# Mutating a minibinder against a Roseobacteraceae globin

The target is a globin from Roseobacteraceae, or possibly one domain of it: MHLSDEEIELVRKGFDMARSEDLFTESARFYENLFKRAPRLRHLFRDDLEGQGMRFMTTLRTVVVTMNDPDALHRELRPLGHLHSSIGIHPEDFEPMGEALMDTFRDTLGDDFTPEMEASWRKAYGMIAEKMMELGQIR

The starting design is a 91-residue minibinder: SPEENETEEEIQQRFIHFQERLENIEDYLAFNIEDNFILSEKTLERTKKYLERISEEVKESNLSKEMREILEEKKEIIEDLLEEHEEMLNQ

The predicted pose of the binder on its target:
Amino acid sequence: MHLSDEEIELVRKGFDMARSEDLFTESARFYENLFKRAPRLRHLFRDDLEGQGMRFMTTLRTVVVTMNDPDALHRELRPLGHLHSSIGIHPEDFEPMGEALMDTFRDTLGDDFTPEMEASWRKAYGMIAEKMMELGQIR
Amino acid sequence: SPEENETEEEIQQRFIHFQERLENIEDYLAFNIEDNFILSEKTLERTKKYLERISEEVKESNLSKEMREILEEKKEIIEDLLEEHEEMLNQ
């Protein structure tokens, strides 16, 4: 893990604020933002948005709990990497997914989504996305 | 019969899909309990509605009795987790 203690605290704060919103409202924001940026992904998720929203929050929580522990990171991210591979996520999809995540934090948190919090989340997302692609053999 | 292998695979895939949907609920509820995080009343009510919708879909499916029993056991676990969340919310 290469996040500072301050960056970790900002990531945790953002997660706690996001999960304080109604899950179904927050996940709907994420998927709408995602489908604007990457329309091809719409058909991969259209079947069960409620379950996908719960998986979205589980993925965010995994980021929060594993950013400090490389062994835990590998253990938790392996099944998520396989899941993304099995539903047909390509390496180029991780960029619009990250941007949709930032859009959603902006939508939900407004002024509380500071430049510092955004930078911290972008760093965490980048690390996690790279590891997920490696572990799920997404190429 | 060989022609019916595809139908059996479709049934197995539907069962796996139901399991995954229930596991998503269980994982979400469990990690928020682990974190001692109080979920909103709105999220809990919509989660209950989603669980009941899955339950209705299971009733209308062509799953085996054994498959249905496995899903019902998971539903009961999820209901216990929902009850714990309600207790946390009302404290």

The site is mostly helical. It includes the target's hydrophobic L23, F24, M54 and M57, basic R19, R55 and R61, and acidic E21, D22, D48 and E50. The binder faces it with helix 1, a loop and helix 2. All structures and outcomes here are model predictions, and experiments could show otherwise.

Every mutation is in the binder. Each mutant is made from and compared with the running best, initially the starting design.

## D35Y+Y50K

Binder D35 forms salt bridges with target R19 and R61, while Y50 hydrogen-bonds to target D48 and G51 and lies against E50 and M54. Is D35Y+Y50K bad news for binding?

Yes, the prediction is far worse. The model cannot place this mutant reliably, so its contacts are unknown. Losing both an acid and a well-connected ring is a plausible cause.

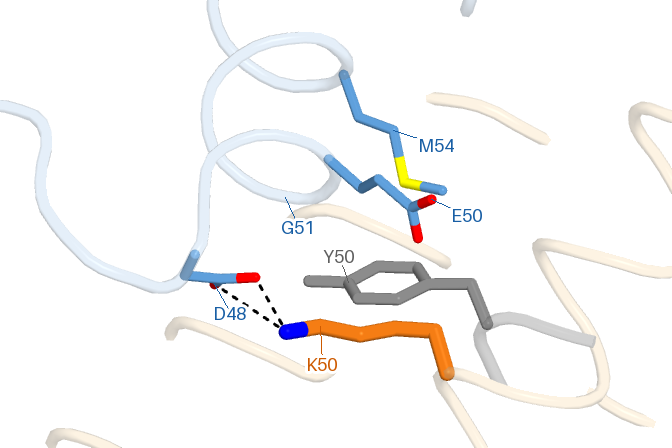
Binder Y50K near target D48, E50, G51 and M54, with the old side chain gray, the new one orange and target residues blue. These views use one predicted model apiece and draw its polar contacts as dashes; the text counts only contacts that most of the models share.

## S40P+K42Q

In the binder's loop, S40 grazes target D22, which K42 of helix 2 also leans on. Should S40P+K42Q bind worse than the running best?

No, it is predicted to bind better, and it becomes the running best. P40 rests against target E21, and Q42 stays on D22. Proline may stiffen the loop, though neither mutation is tested alone.

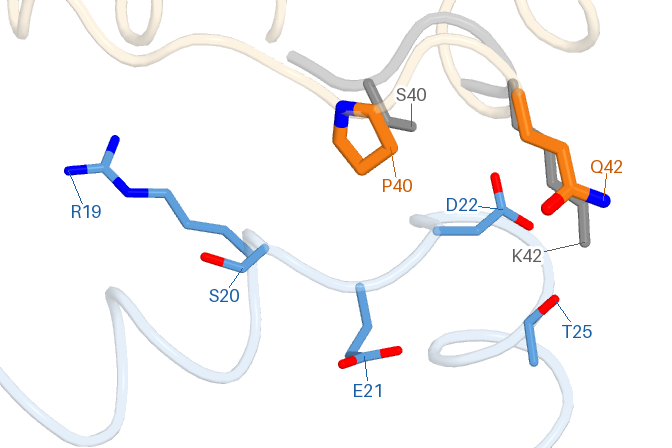
Binder S40P+K42Q beside target R19, S20, E21, D22 and T25.

## N24E+Y28W+P40Q

Binder N24 hydrogen-bonds to target G51 and R55, Y28 sits on target L23, M54 and M57, and P40 meets target E21. What does N24E+Y28W+P40Q do to complex formation?

The model disfavors it. E24 pairs with target R55, W28 reaches target F15 and R61, and Q40 bonds to the backbone of target S20. However, binder F31 leaves target M57 and T58, perhaps crowded out by tryptophan, and binder D35 nears the like-charged target D16.

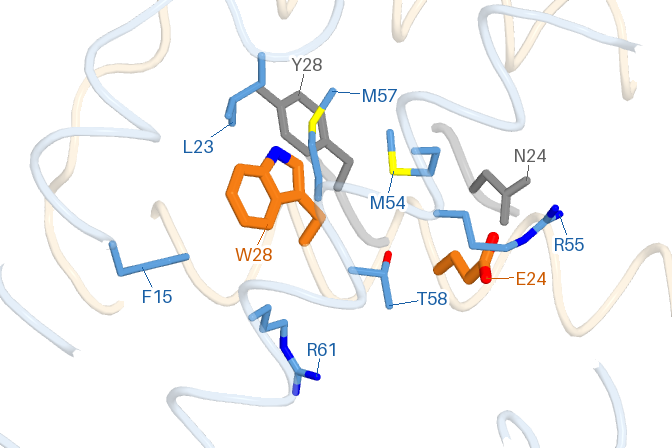
Binder Y28W and N24E with target F15, L23, M54, R55, M57, T58 and R61.

## I25L+F37H+R46K

Binder I25 touches target M54, F37 covers target R19 and S20, and R46 pairs with target D22 beside F24. Does I25L+F37H+R46K make the binder stick better?

No, predicted binding is worse. L25 and K46 keep the old contacts, and H37 bonds to the backbone of target R19. Binder Y50 loses its bond to target G51, but these small shifts offer no clear explanation.

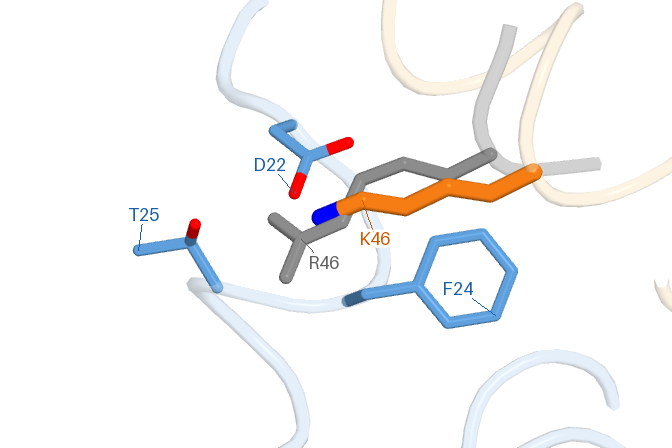
Binder R46K near target D22, F24 and T25.

## F31L+Q42W

Binder F31, on helix 1, contacts target F15, M57, T58 and R61, and Q42 contacts target D22. Does F31L+Q42W reduce affinity?

Yes, computed affinity falls sharply. L31 retains only target T58 and R61, and W42 hardly reaches D22. Binder T43 loses its hydrogen bonds to target D22 and L23, suggesting that the bulky tryptophan unsettles its neighbor.

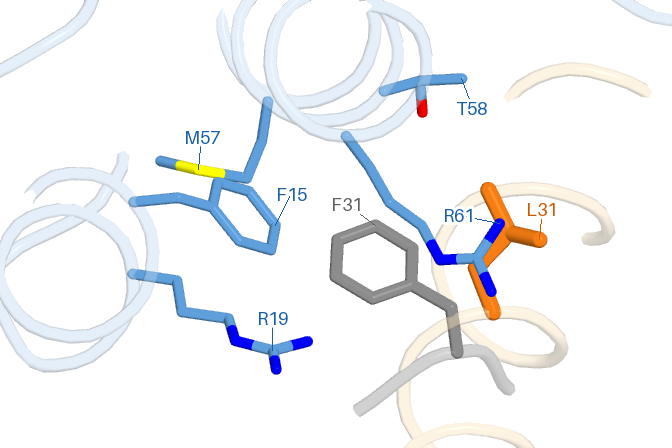
Binder F31L with target F15, R19, M57, T58 and R61.

## Y28F+R46N

Binder Y28 covers the hydrophobic patch of target L23, M54 and M57, while R46 engages target D22 and F24. Is Y28F+R46N bad news for binding?

Yes, it is predicted to bind worse. F28 covers the same patch, but N46 trades the salt bridge for a hydrogen bond and leaves target F24. Lost charge and reach may matter, as may the missing tyrosine hydroxyl.

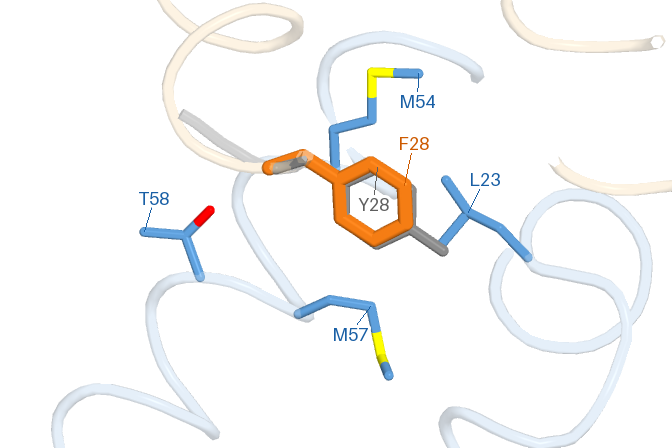
Binder Y28F against target L23, M54, M57 and T58.

## N32D+F37H+L39S

Three binder residues gather at target R19: N32 hydrogen-bonds to it, F37 rests on it and L39 brushes it. Should N32D+F37H+L39S bind worse than the running best?

Yes, far worse in the model. The binder shifts position, none of the new side chains holds target R19, and binder E34 loses its salt bridge to target R61. Changing so much around one arginine probably dislodges this end of the interface.

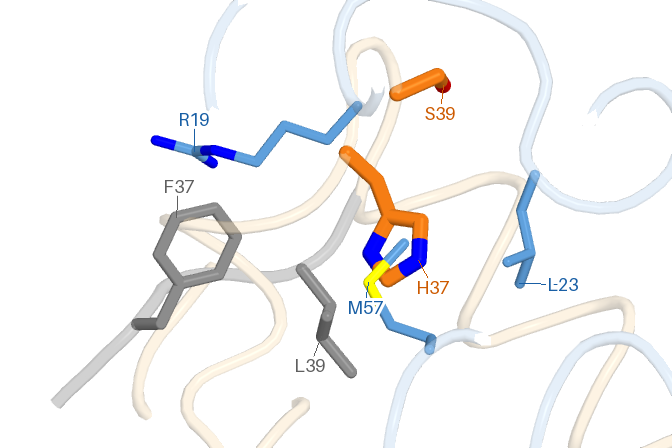
Binder F37H and L39S with target R19, L23 and M57, the old binder laid onto the new pose.

## N24F+P40Y

Binder N24 makes polar contacts with target G51 and R55, and P40 lies against target E21. How does N24F+P40Y affect complex formation?

It is predicted to be strongly disfavored. F24 of the binder touches target R55 and L83 but cannot replace asparagine's hydrogen bonds. Y40 bonds to the backbone of target S20 and moves onto D22. The rings may be too bulky here.

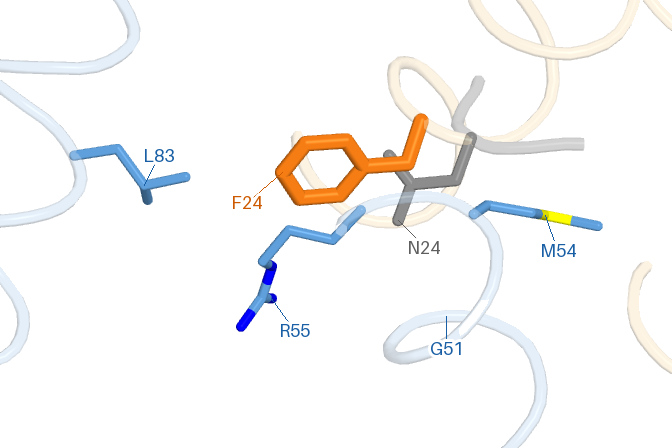
Binder N24F among target G51, M54, R55 and L83.

## Q42K+T43V+Y50N

On helix 2, Q42 touches target D22, T43 hydrogen-bonds to target D22 and L23, and Y50 spans target D48, E50, G51 and M54. Does Q42K+T43V+Y50N make the binder stick better?

No, modelled binding is much worse. K42 has no lasting contact, V43 merely touches target L23, and N50 keeps only target E50. Binder R46 switches from target D22 to E50. Helix 2 seems to lose its polar anchors at both ends of the site.

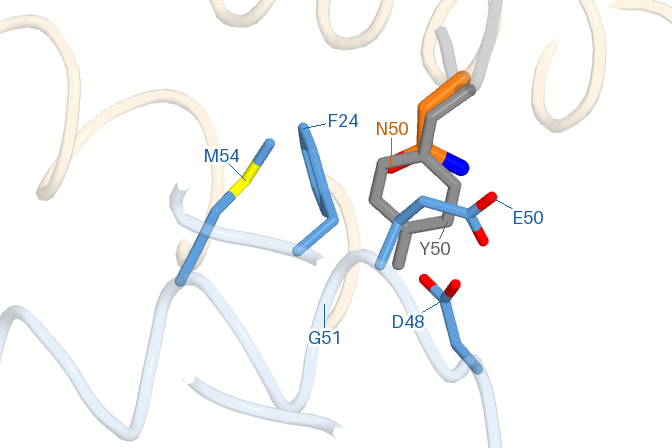
Binder Y50N with target F24, D48, E50, G51 and M54.

## D27F+F31G+Y50H

Binder D27 skims target T58, F31 lies across target F15, M57, T58 and R61, and Y50 bonds to target D48 and G51. Does D27F+F31G+Y50H reduce affinity?

No, predicted affinity is about the same, and the running best stays. F27 still only skims target T58, G31 bonds to target R61 through its backbone, and H50 preserves the bond to target D48. Apparently position 31 can do without its ring, and histidine can partly stand in for tyrosine.

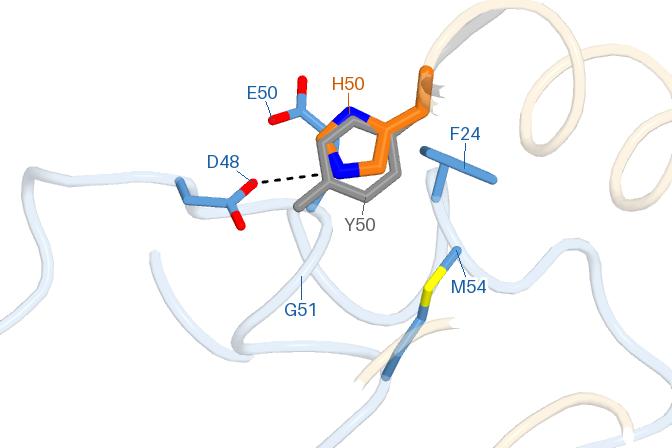
Binder Y50H with target F24, D48, E50, G51 and M54.

## Y28A+F37A

Binder Y28 lies on target L23, M54 and M57, and F37 on target R19 and S20. Is Y28A+F37A bad news for binding?

Yes, the computed loss is large. A28 scarcely reaches the target, A37 keeps only target R19, and binder R46 lets go of target D22. Alanine is probably too short to cover the hydrophobic patch.

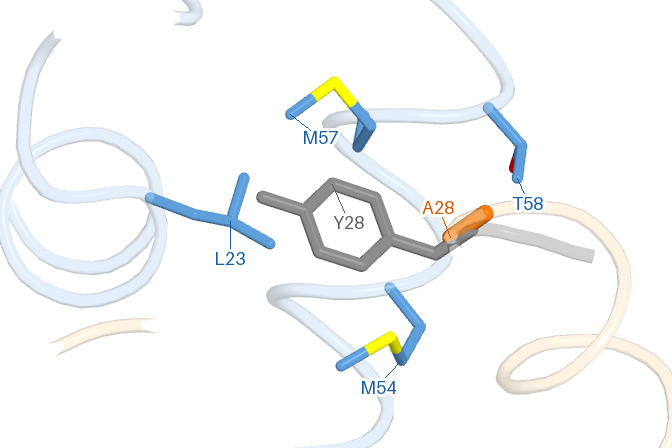
Binder Y28A facing target L23, M54, M57 and T58.

## Y28E+L39A+P40K

Binder Y28 covers the target's hydrophobic patch, L39 brushes target R19 and P40 meets target E21. Should Y28E+L39A+P40K bind worse than the running best?

Yes, it is expected to. E28 keeps only target L23, A39 makes no lasting contact, and K40 lies along target E21 and D22 without a salt bridge. A carboxylate is likely a poor partner for the target's methionines.

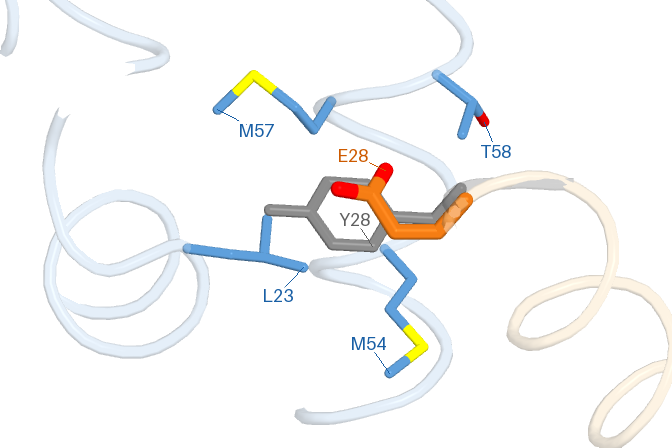
Binder Y28E facing target L23, M54, M57 and T58.

## Y28H+D35S

Binder Y28 contacts target L23, M54 and M57, while D35 bridges target R19 and R61. What does Y28H+D35S do to complex formation?

The prediction turns strongly against it. H28 keeps the same partners, but S35 offers only a hydrogen bond to target R19, and binder F31 leaves target M57 and T58. The missing negative charge is a likely cause, though the more polar ring may contribute.

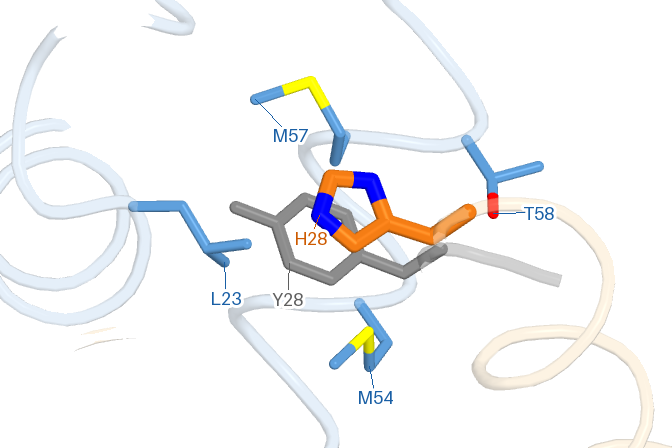
Binder Y28H facing target L23, M54, M57 and T58.

## D35Q+Y50N

Binder D35 pairs with target R19 and R61, and Y50 bonds to target D48 and G51. Does D35Q+Y50N make the binder stick better?

No, predicted binding is far worse. The binder repositions, leaving Q35 hydrogen-bonded to target R19 and N50 touching only target E50. Neutral amides seem unable to supply the acid's charge or the ring's reach.

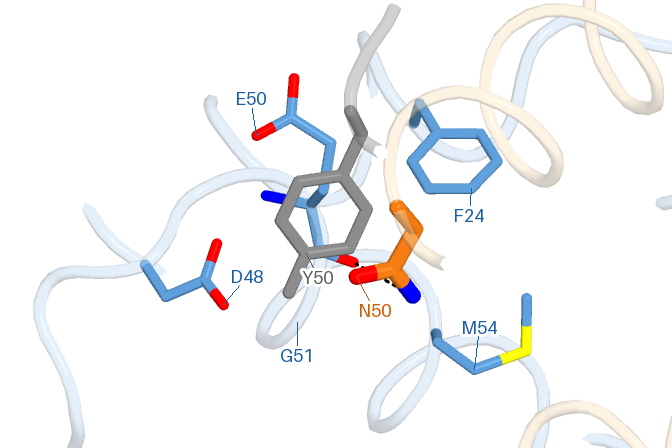
Binder Y50N with target F24, D48, E50, G51 and M54.

## H17F+F31V+F37H

Binder H17, on helix 1, has no stable target contact. F31 touches target F15, M57, T58 and R61, and F37 touches target R19 and S20. Does H17F+F31V+F37H reduce affinity?

No, it raises predicted affinity, and this mutant becomes the running best. F17 settles against target D48, V31 keeps target T58 and R61, and H37 hydrogen-bonds to target S20 and the R19 backbone. These additions may explain the gain, but F37H also appears in two poorer mutants, so its value may depend on context.

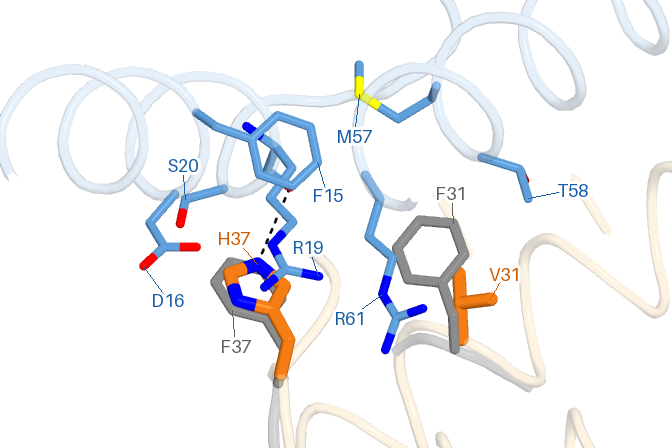
Binder F31V and F37H with target F15, D16, R19, S20, M57, T58 and R61.

## I25M+Q42K

Binder I25 rests on target M54, and Q42 on target D22. Is I25M+Q42K bad news for binding?

No, the prediction is essentially unchanged, so it is not carried forward. Both new side chains keep their partners, although binder H37 loses its bond to target S20 and P40 slips off that residue. Both positions appear to tolerate these substitutions.

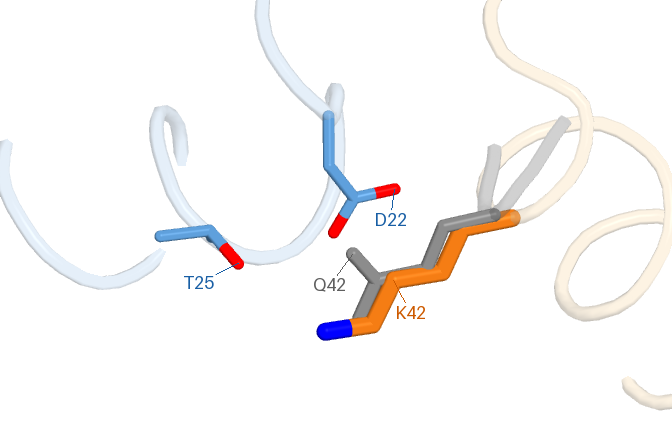
Binder Q42K near target D22 and T25.

## D27N+Y28N

Binder D27 grazes target T58, and Y28 sits on target L23, M54 and M57. Should D27N+Y28N bind worse than the running best?

Yes, modelled binding is worse. N27 has no lasting contact, N28 keeps only target M54, and binder N32 loses its bond to target R19. A small polar side chain probably leaves the hydrophobic patch poorly covered.

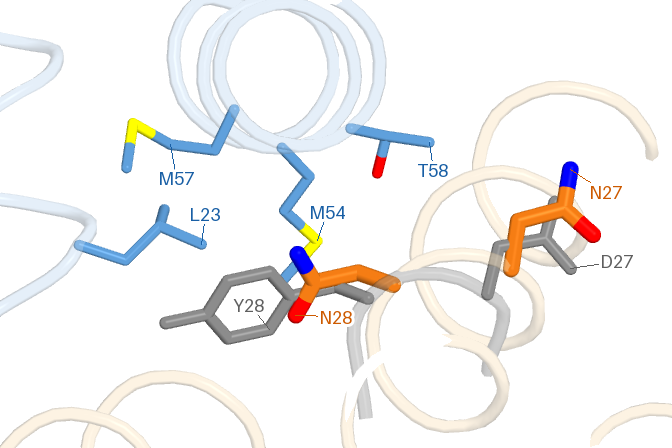
Binder Y28N and D27N with target L23, M54, M57 and T58.

## What does this target want from a binder?

The best design carries H17F+F31V+F37H+S40P+K42Q: SPEENETEEEIQQRFIFFQERLENIEDYLAVNIEDNHILPEQTLERTKKYLERISEEVKESNLSKEMREILEEKKEIIEDLLEEHEEMLNQ

It is predicted to bind far better than the starting design, with a confidently modelled interface.

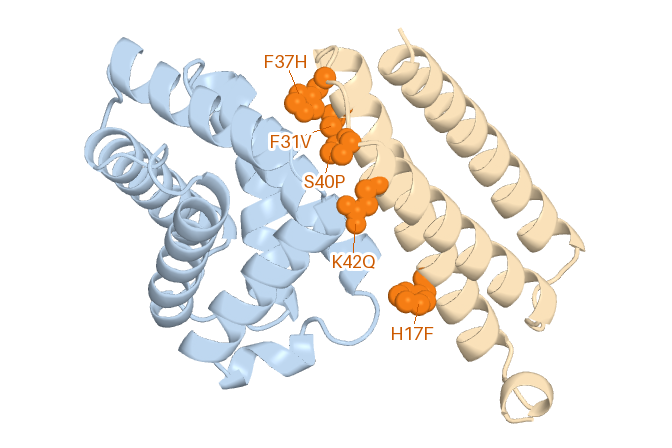
The final complex, with the target pale blue, the binder pale orange and side chains that differ from the start as orange spheres.

Because mutations come in groups, the lessons for single positions are inferences. On helix 1, the predictions favor tyrosine at 28 over target L23, M54 and M57, and aspartate at 35 between target R19 and R61. Every mutant replacing either fares worse. Asparagines at 24 and 32 supply supporting hydrogen bonds.

On helix 2, they favor T43 and R46 holding target D22, and a ring at 50 that can hydrogen-bond to target D48, whether tyrosine or possibly histidine. In the loop, they favor proline at 40. Phenylalanine at 17, valine at 31 and histidine at 37 do well together, while position 42 accepts glutamine or lysine.

The predictions argue against small or charged side chains at binder position 28, neutral ones at 35, lysine or asparagine at 50, and added bulk at 24, 40 or 42.